# Fitting a nanobody to the helices, strands and loops of an O-methyltransferase

How does a binder hold a surface where charged side chains lie among small, oily ones? This site on an O-methyltransferase poses that problem: covering nonpolar atoms is favorable, but taking water away from a charge is costly unless a partner replaces it. All structures and outcomes here are computed rather than measured, with each effect judged by comparing predicted interfaces.

Target sequence: MTPGGEHLDPAATWDAVDAYFAPLVGEDDVLAAASARARAAGLPEIQVSPAQGRLLQLLALATGARRVLEVGTLGGYSTIWLARALPPDGVLVTCEIDAAHAAVARESLAEAGLAGVADVVLGPAANTLRRLVDEGVEPFDLVFVDADKPSNPVYLDLAVRLSRPGTLVVVDNTVRGGAVADAESTDPNVLGVRDMVDRIVADPRLDATAVQTVGSKGYDGFVLARVR

Starting nanobody: QLQLVESGGGLVQAGGSLRLSCTASGSARIMGWFRQGPGKEREFVAVIIIEEGSTYYVDSVKGRFTISRDNAKNTLYLQMNSLKSEDTAVYYCAALGDKKQYTFYWGKGTRVTVSS

Computed backbone of the complex, before any changes:
């Protein structure tokens, strides 16, 4: 039945469309096993969808990325998608504050054959990123920010400091089911995203847009920025 | 610039053992071994995460190869036991440096030939 009762509601339609495109996305058994390992270890199931993971991989490939920074490893699902895009001498640096999460991610990376490509750095991400700035590491070609949203303004600033002209920065979960538009919100996640957006708008170093998404993970979206 | 020098390769009969060594000129966050067989792409063999001491191996070598490190000498080892003809390859030491050297560095490789 069409919308209005027994017809597919929007969420069911989003699921069906994601399922239709699943062969195109090409999630393999290694990626599926990473999700399963994270679930079995009790990690929250908040990783990117397969299609979003593939998008990140395609962005890395399209930019010819050799060095990738990820803020928020969790169980390593997006980490695998990103690391698979890198040449043999590339490096992915991913920040994770939780030791149990980091151990799960390292196991999944090893099973994917990526233990020599990805460096999972344990500790608060802001501390790790500041250290990398102070040490003068070579800039990253792609940055994926997918951790605690109240810290997004800090993560964005540090990411730009670790970038070069042309670097792409992707910040996940910035639509918040539409709540990002609520100027009266007291939700710290919404406030963190709104503060970050205000900073991007004011920052002459960044060209940016936002993309709303729907799918099996519901309604959300991401910000995509390019460093001038 | 981090420099890596491998040694210990050679000709060995199937079922035999070899121990590879790699000396690094500076500090690293990750060190490991990769290999490239005839007509094949370079593949991951084993790594050690220096800060944690954790080790990881490709499935085909688990139980046969052991990676270890002498921290005082900045030297990485790969003990290879129960060698098979499929282990024939040039073995490369690799390291992820730290600080400004936070990129991968590679040695020139050492050849291992396993005869049947």
């Amino acid at each position: 039945m069409t919308p209005g009762g027994e017809h597919l509601d929007p969420a069911a339609t989003w699921d069906a469309v994601d399922a239709y495109f699943a062969p195109l996305v090409g999630e393999d058994d290694v990626l599926a096993a990473a999700s399963a390992r994270a679930r079995a270890a009790g990690l929250p199931e908040i990783q990117v969808s397969p299609a979003q993971g593939r998008l990140l991989q395609l962005l890395a490939l399209a930019t010819g990325a050799r060095r990738v920074l990820e803020v928020g490893t969790l169980g390593g699902y997006s980490t695998i998608w990103l690391a698979r895009a890198l040449p043999p001498d590339g490096v992915l640096v991913t920040c994770e504050i939780d030791a149990a999460h980091a151990a799960v991610a390292r196991e999944s990376l090893a099973e994917a054959g990526l233990a020599g490509v990805a460096d999972v750095v344990l500790g608060p991400a802001a501390n790790t990123l500041r250290r990398l700035v102070d040490e003068g590491v070579e800039p990253f070609d792609l940055v994926f920010v997918d951790a605690d949203k109240p810290s997004n303004p800090v993560y964005l600033d540090l990411a730009v400091r670790l970038s070069r002209p042309g670097t792409l920065v992707v910040v996940d979960n910035t639509v918040r089911g539409g709540a990002v538009a609520d100027a009266e919100s007291t939700d710290p996640n919404v406030l963190g995203v709104r503060d970050m957006v205000d900073r991007i708008v004011a920052d002459p170093r960044l060209d940016a847009t936002a993309v709303q998404t729907v799918g099996s993970k519901g309604y959300d979206g991401f910000v995509l920025a390019r460093v001038r | 610039q981090l420099q890596l020098v491998e040694s210990g390769g050679g000709l060995v009969q199937a079922g035999g053992s070899l121990r590879l060594s790699c000396t690094a000129s500076g500090s690293a966050r990750i060190m490991g071994w990769f290999r490239q067989g005839p007509g094949k792409e370079r593949e991951f063999v084993a790594v050690i995460i220096i800060e944690e001491g954790s080790t990881y191996y490709v499935d085909s070598v688990k139980g046969r190869f052991t990676i270890s490190r002498d921290n005082a000498k900045n030297t990485l080892y790969l003990q290879m036991n129960s060698l098979k003809s499929e282990d024939t390859a040039v073995y490369y030491c690799a390291a992820l440096g730290d600080k400004k050297q936070y990129t991968f560095y590679w040695g020139k490789g050492t050849r291992v030939t396993v005869s049947s």

Numbering runs sequentially along each chain and follows no antibody scheme. Target residues are always identified as such, and all others belong to the nanobody, whose binding loops are CDR1, CDR2 and CDR3.

## The helix face

What happens if E52→D shortens an acidic side chain in CDR2? The change is predicted to be beneficial. Both acids form a salt bridge with the target's R106, while K100 loses its packing against the target's G136. The less flexible aspartate may hold the bridge at lower cost, though the contacts do not establish this. D52 is carried forward.

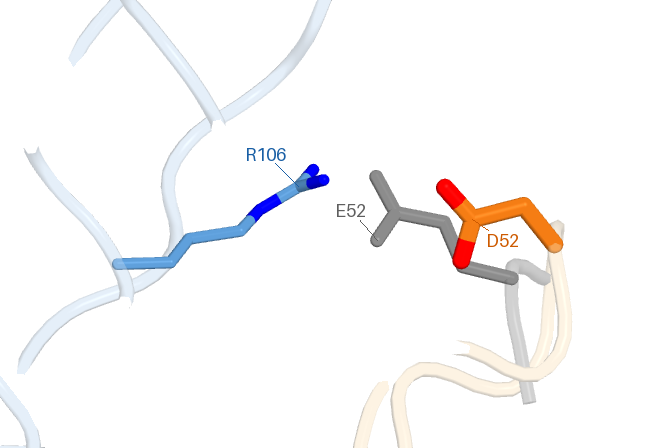
E52→D beside the target's R106, with the old side chain gray, the new one orange and target residues blue. In every panel, a dashed line is a polar contact in that particular model; a bond that most other predictions lack is treated as absent in the text.

## The strands and the acidic loop

Can glutamine stand in for a CDR3 tyrosine, as Y102→Q? This is predicted to be strongly deleterious. Y102 lies against the target's V93, D119, L132 and V137, and hydrogen-bonds to that same D119 and, through its backbone, to the target's R67. With glutamine, the nanobody cannot be placed reliably, which suggests that a polar tip does not replace a broad ring.

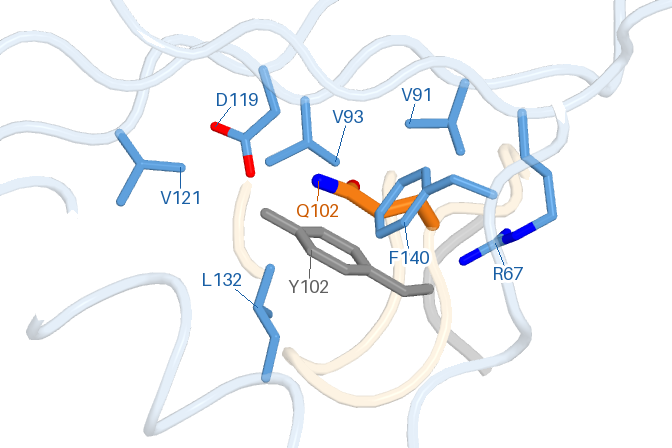
Y102→Q laid onto the earlier pose, near the target's R67, V93, D119 and L132.

Would an aromatic ring suit CDR1, with R29→Y? The predicted effect is strongly deleterious. R29 forms a salt bridge with the target's D119, despite lying near the target's positive R131. Tyrosine leaves the binding arrangement uncertain, perhaps because it gives up the charge while adding rigid bulk.

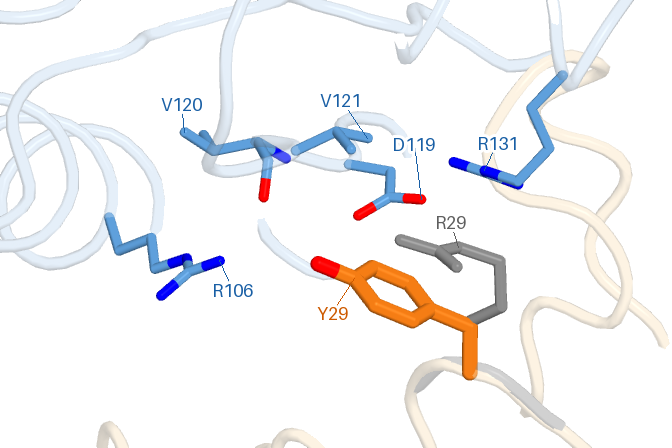
R29→Y laid onto the earlier pose, near the target's D119, V121 and R131.

What about trimming a CDR3 lysine, K100→S? This too is predicted to be strongly deleterious. In the best design so far, K100 only grazes the target's E135, G136 and E138, yet the serine design has no dependable pose. Such light contacts do not explain the result, although longer-range attraction between lysine and the two glutamates might.

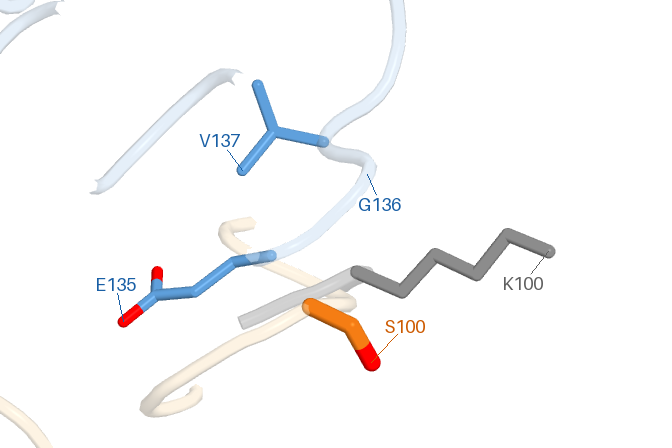
K100→S beside the target's E135, G136 and V137.

How do R29→S, D98→T and K99→G fare together? The combination is predicted to be beneficial and becomes the best design so far. S29 gives up the salt bridge and only brushes the target's D119. Position 98 has no consistent contact before or after, and G99 makes only light contact where lysine rested on the target's E135.

Their neighbors gain, however: K100 forms a backbone-to-backbone hydrogen bond with the target's E138, and the Q101 backbone bonds to the target's R67, while Y102 stops packing against the target's D119. CDR3 may be settling differently, but this design alone cannot assign credit to any one change.

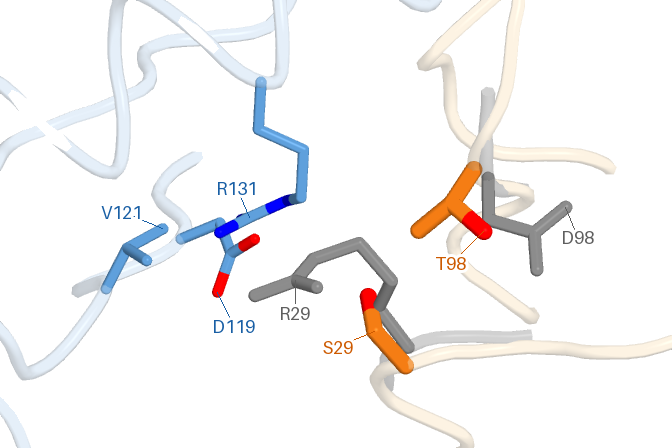
R29→S and D98→T, with the target's D119, V121 and R131.

Does I30→S, next door in CDR1, make a difference? It is predicted to be deleterious. Isoleucine rests against the target's D119, whereas serine finds no lasting contact. Even a charged residue offers surface to pack against, and serine is probably too small to use it.

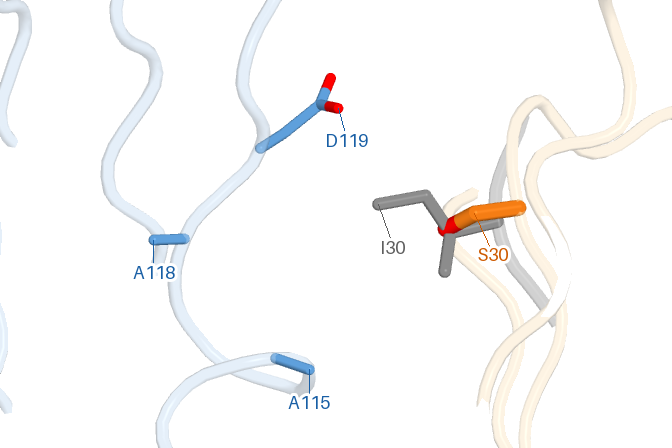
I30→S near the target's A115, A118 and D119.

What if I30→N comes with K100→S and Q101→D? The prediction is strongly deleterious. N30 trades packing for a hydrogen bond to the target's D119, but positions 100 and 101 lose their backbone bonds to the target's E138 and R67. Y56 also leaves the target's A110, and new contacts with the target's L122 and D89 do not compensate. Making CDR3 more negative beside an acidic loop may contribute, though the effects cannot be separated.

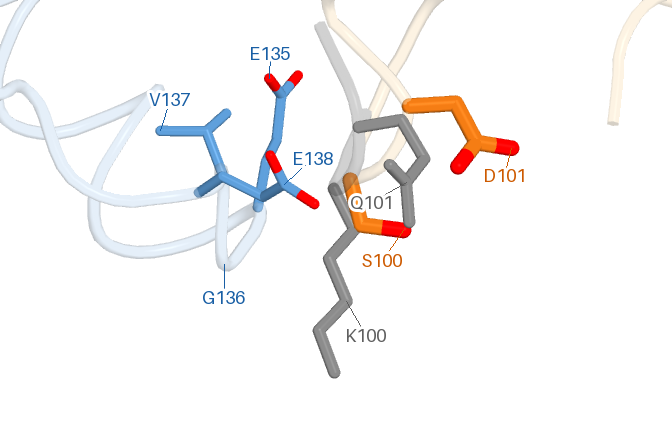
K100→S and Q101→D beside the target's E135, G136, V137 and E138.

And a positive charge there, Q101→K? That change is predicted to be neutral. Lysine keeps the backbone bond to the target's R67 and adds a salt bridge with the target's E138. The bridge may only repay the cost of shedding water and ordering a long side chain. Q101 stays.

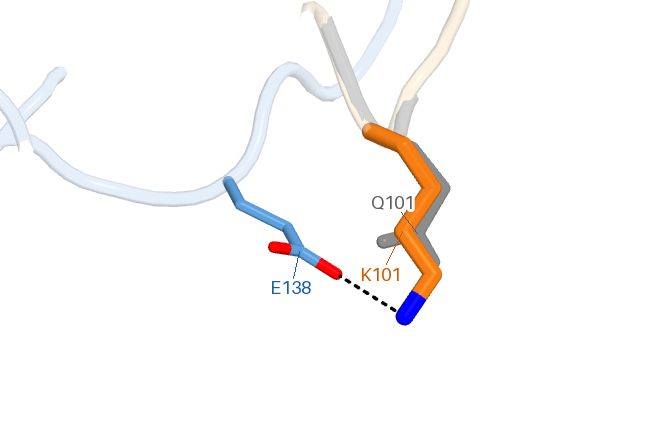
Q101→K beside the target's E138.

What comes of changing all three loops, with S29→A, E51→I and Q101→G? Together they are predicted to be strongly deleterious. Beforehand, S29 brushes the target's D119, E51 forms a salt bridge with the target's R106, and the Q101 backbone bonds to the target's R67. Afterward, no trustworthy pose emerges. A lost charge pair or an overly flexible CDR3 could each be responsible.

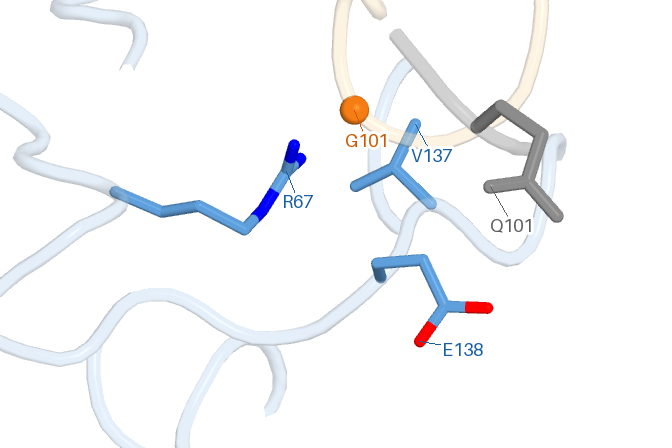
Q101→G laid onto the earlier pose, near the target's R67, V137 and E138.

How does position 100 respond to a ring, K100→Y? The effect is predicted to be strongly deleterious. Tyrosine keeps the backbone bond with the target's E138 and adds packing against the target's V137 and E138, so the contacts offer no explanation. Since serine also fares badly here, a reasonable inference is that lysine's charge matters.

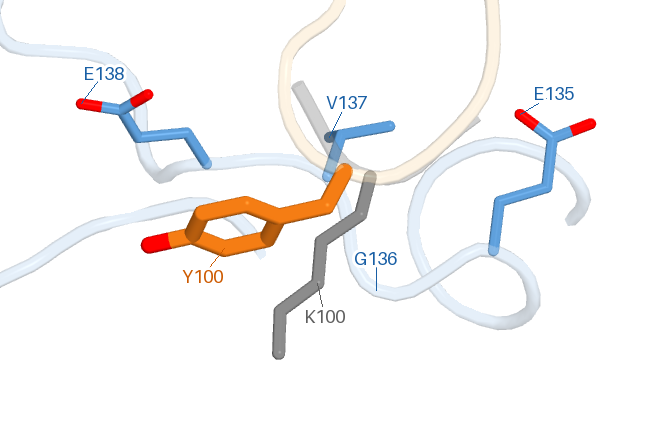
K100→Y beside the target's E135, G136, V137 and E138.

## Between the strands and the helix

With T98 and G99 in place, what does S29→R do? Returning to arginine is predicted to be beneficial, and the change is kept. Where serine hardly reaches, arginine forms a salt bridge with the target's D119, lies against the target's D119 and V121, and hydrogen-bonds to the backbone of the target's V120. These gains apparently outweigh its closeness to the target's positive R106. The earlier combined benefit therefore seems to come from D98→T, K99→G or both.

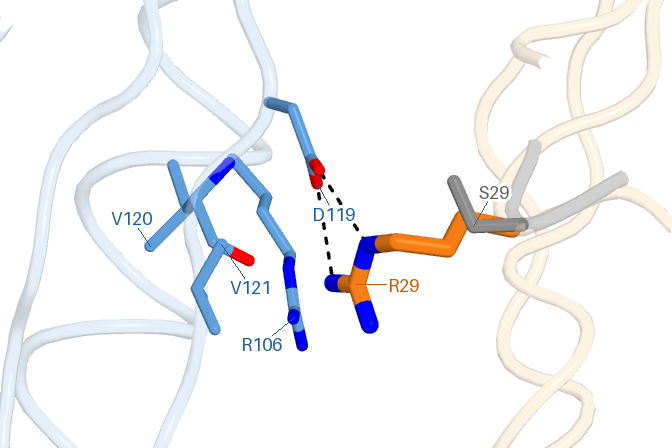
S29→R among the target's R106, D119, V120 and V121.

Where do I49→L, G99→L and F104→Y take the design? This set is predicted to be strongly deleterious. L49 still rests on the target's R106, and L99 makes only glancing contacts. F104 covers the target's V91, G116 and V117, whereas Y104 keeps only the glycine, adding a hydrogen bond to its backbone. R29 also loses its packing. Reduced nonpolar contact is a plausible cause, but no single change can be blamed.

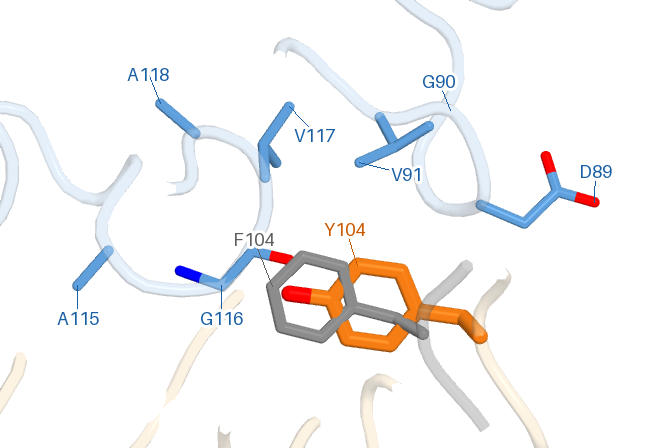
F104→Y near the target's V91, G116 and V117.

Could a flexible, oily side chain serve at position 102, through Y102→M? Methionine is predicted to be strongly deleterious. It retains the backbone bond to the target's R67 and packing with the target's V93, but loses the target's L132 and V137 and the hydrogen bond to the target's D119. Q101 loses its backbone bond, and R29 leaves the target's V121. Taken with glutamine, this suggests a site suited to a ring and a hydroxyl together.

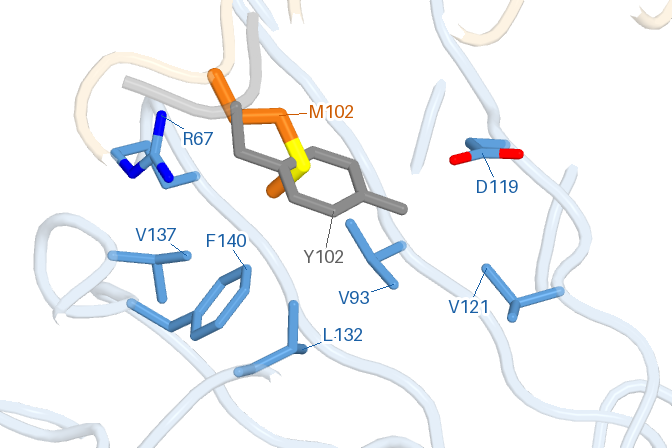
Y102→M among the target's R67, V93, D119, L132 and V137.

Is a polar side chain welcome in CDR2, as I49→N? The predicted outcome is deleterious. Both residues lie against the target's R106, and E51 gains contact with the target's L122, so the contacts leave the result unexplained. Isoleucine may better match the hydrocarbon stem of arginine.

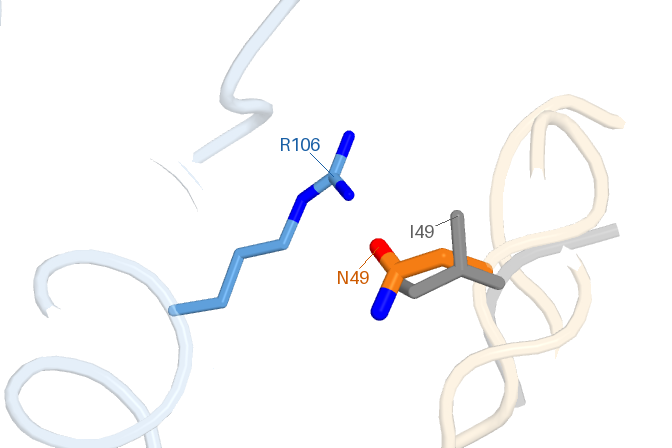
I49→N beside the target's R106.

What follows when aromatic rings are redistributed by Y56→D, Q101→Y and F104→V? These changes are predicted to be strongly deleterious. Y56 spans the target's R106, E107 and A110, while D56 reaches only the alanine. Y101 has no stable contact, where glutamine bonds to the target's R67 and E138. V104 keeps the target's V117 but exchanges the target's V91 and G116 for packing and a backbone bond with the target's D89.

T103 and W106 gain bonds to the target's loop at D89 and P88, while K100 loses its bond with the target's E138. CDR3 appears to shift away from the acidic loop, though no one change is isolated.

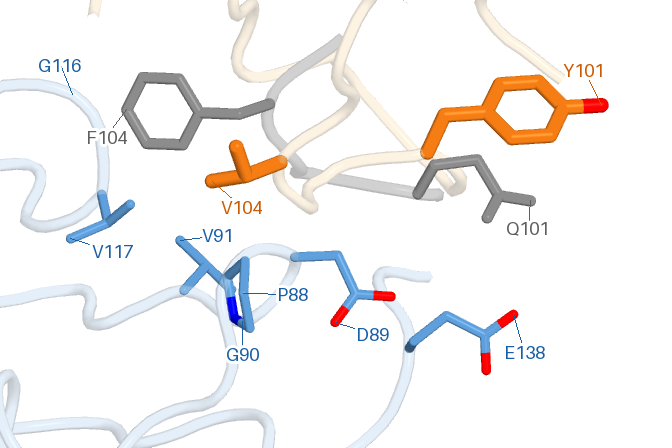
F104→V and Q101→Y, with the target's P88, D89, V91, V117 and E138.

## The whole interface

The best design overall carries E52→D, D98→T and K99→G, with arginine at position 29 as at the start. Together these changes are predicted to be strongly beneficial relative to the starting nanobody, and the interface is modelled with confidence.

Final sequence: QLQLVESGGGLVQAGGSLRLSCTASGSARIMGWFRQGPGKEREFVAVIIIEDGSTYYVDSVKGRFTISRDNAKNTLYLQMNSLKSEDTAVYYCAALGTGKQYTFYWGKGTRVTVSS

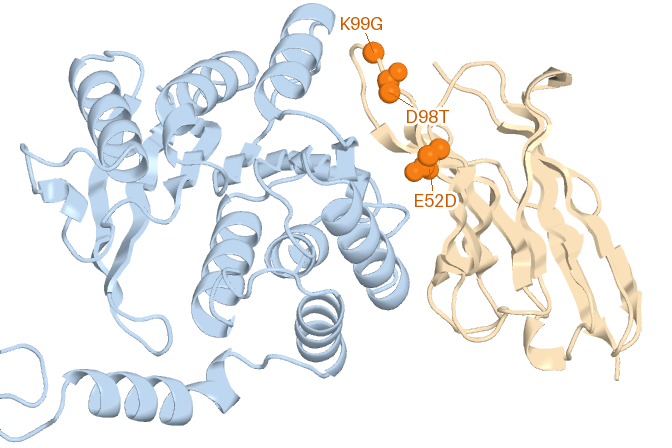
The final complex, with the target pale blue, the nanobody pale orange and side chains that differ from the start as orange spheres.

So what does this target want from a binder? Along the strands, the predictions favor R29 and Y102, which pair packing with polar bonds to the target's D119, supported by nonpolar I30 and F104. On the helix, they favor a short acid at 52, with I49 and Y56 lying against the target's R106. F34, F44 and V47 cover the target's loop around A115 and G116, though they are never varied.

Beside the acidic loop, the predictions favor lysine at 100, glutamine or lysine at 101, and the T98 and G99 pair, which accompanies backbone bonds to the target's E138 and R67. They argue against replacing Y102 or K100, putting a ring at 29, or exchanging the isoleucines at 30 and 49 for small polar residues. An added contact alone is no assurance of better predicted binding.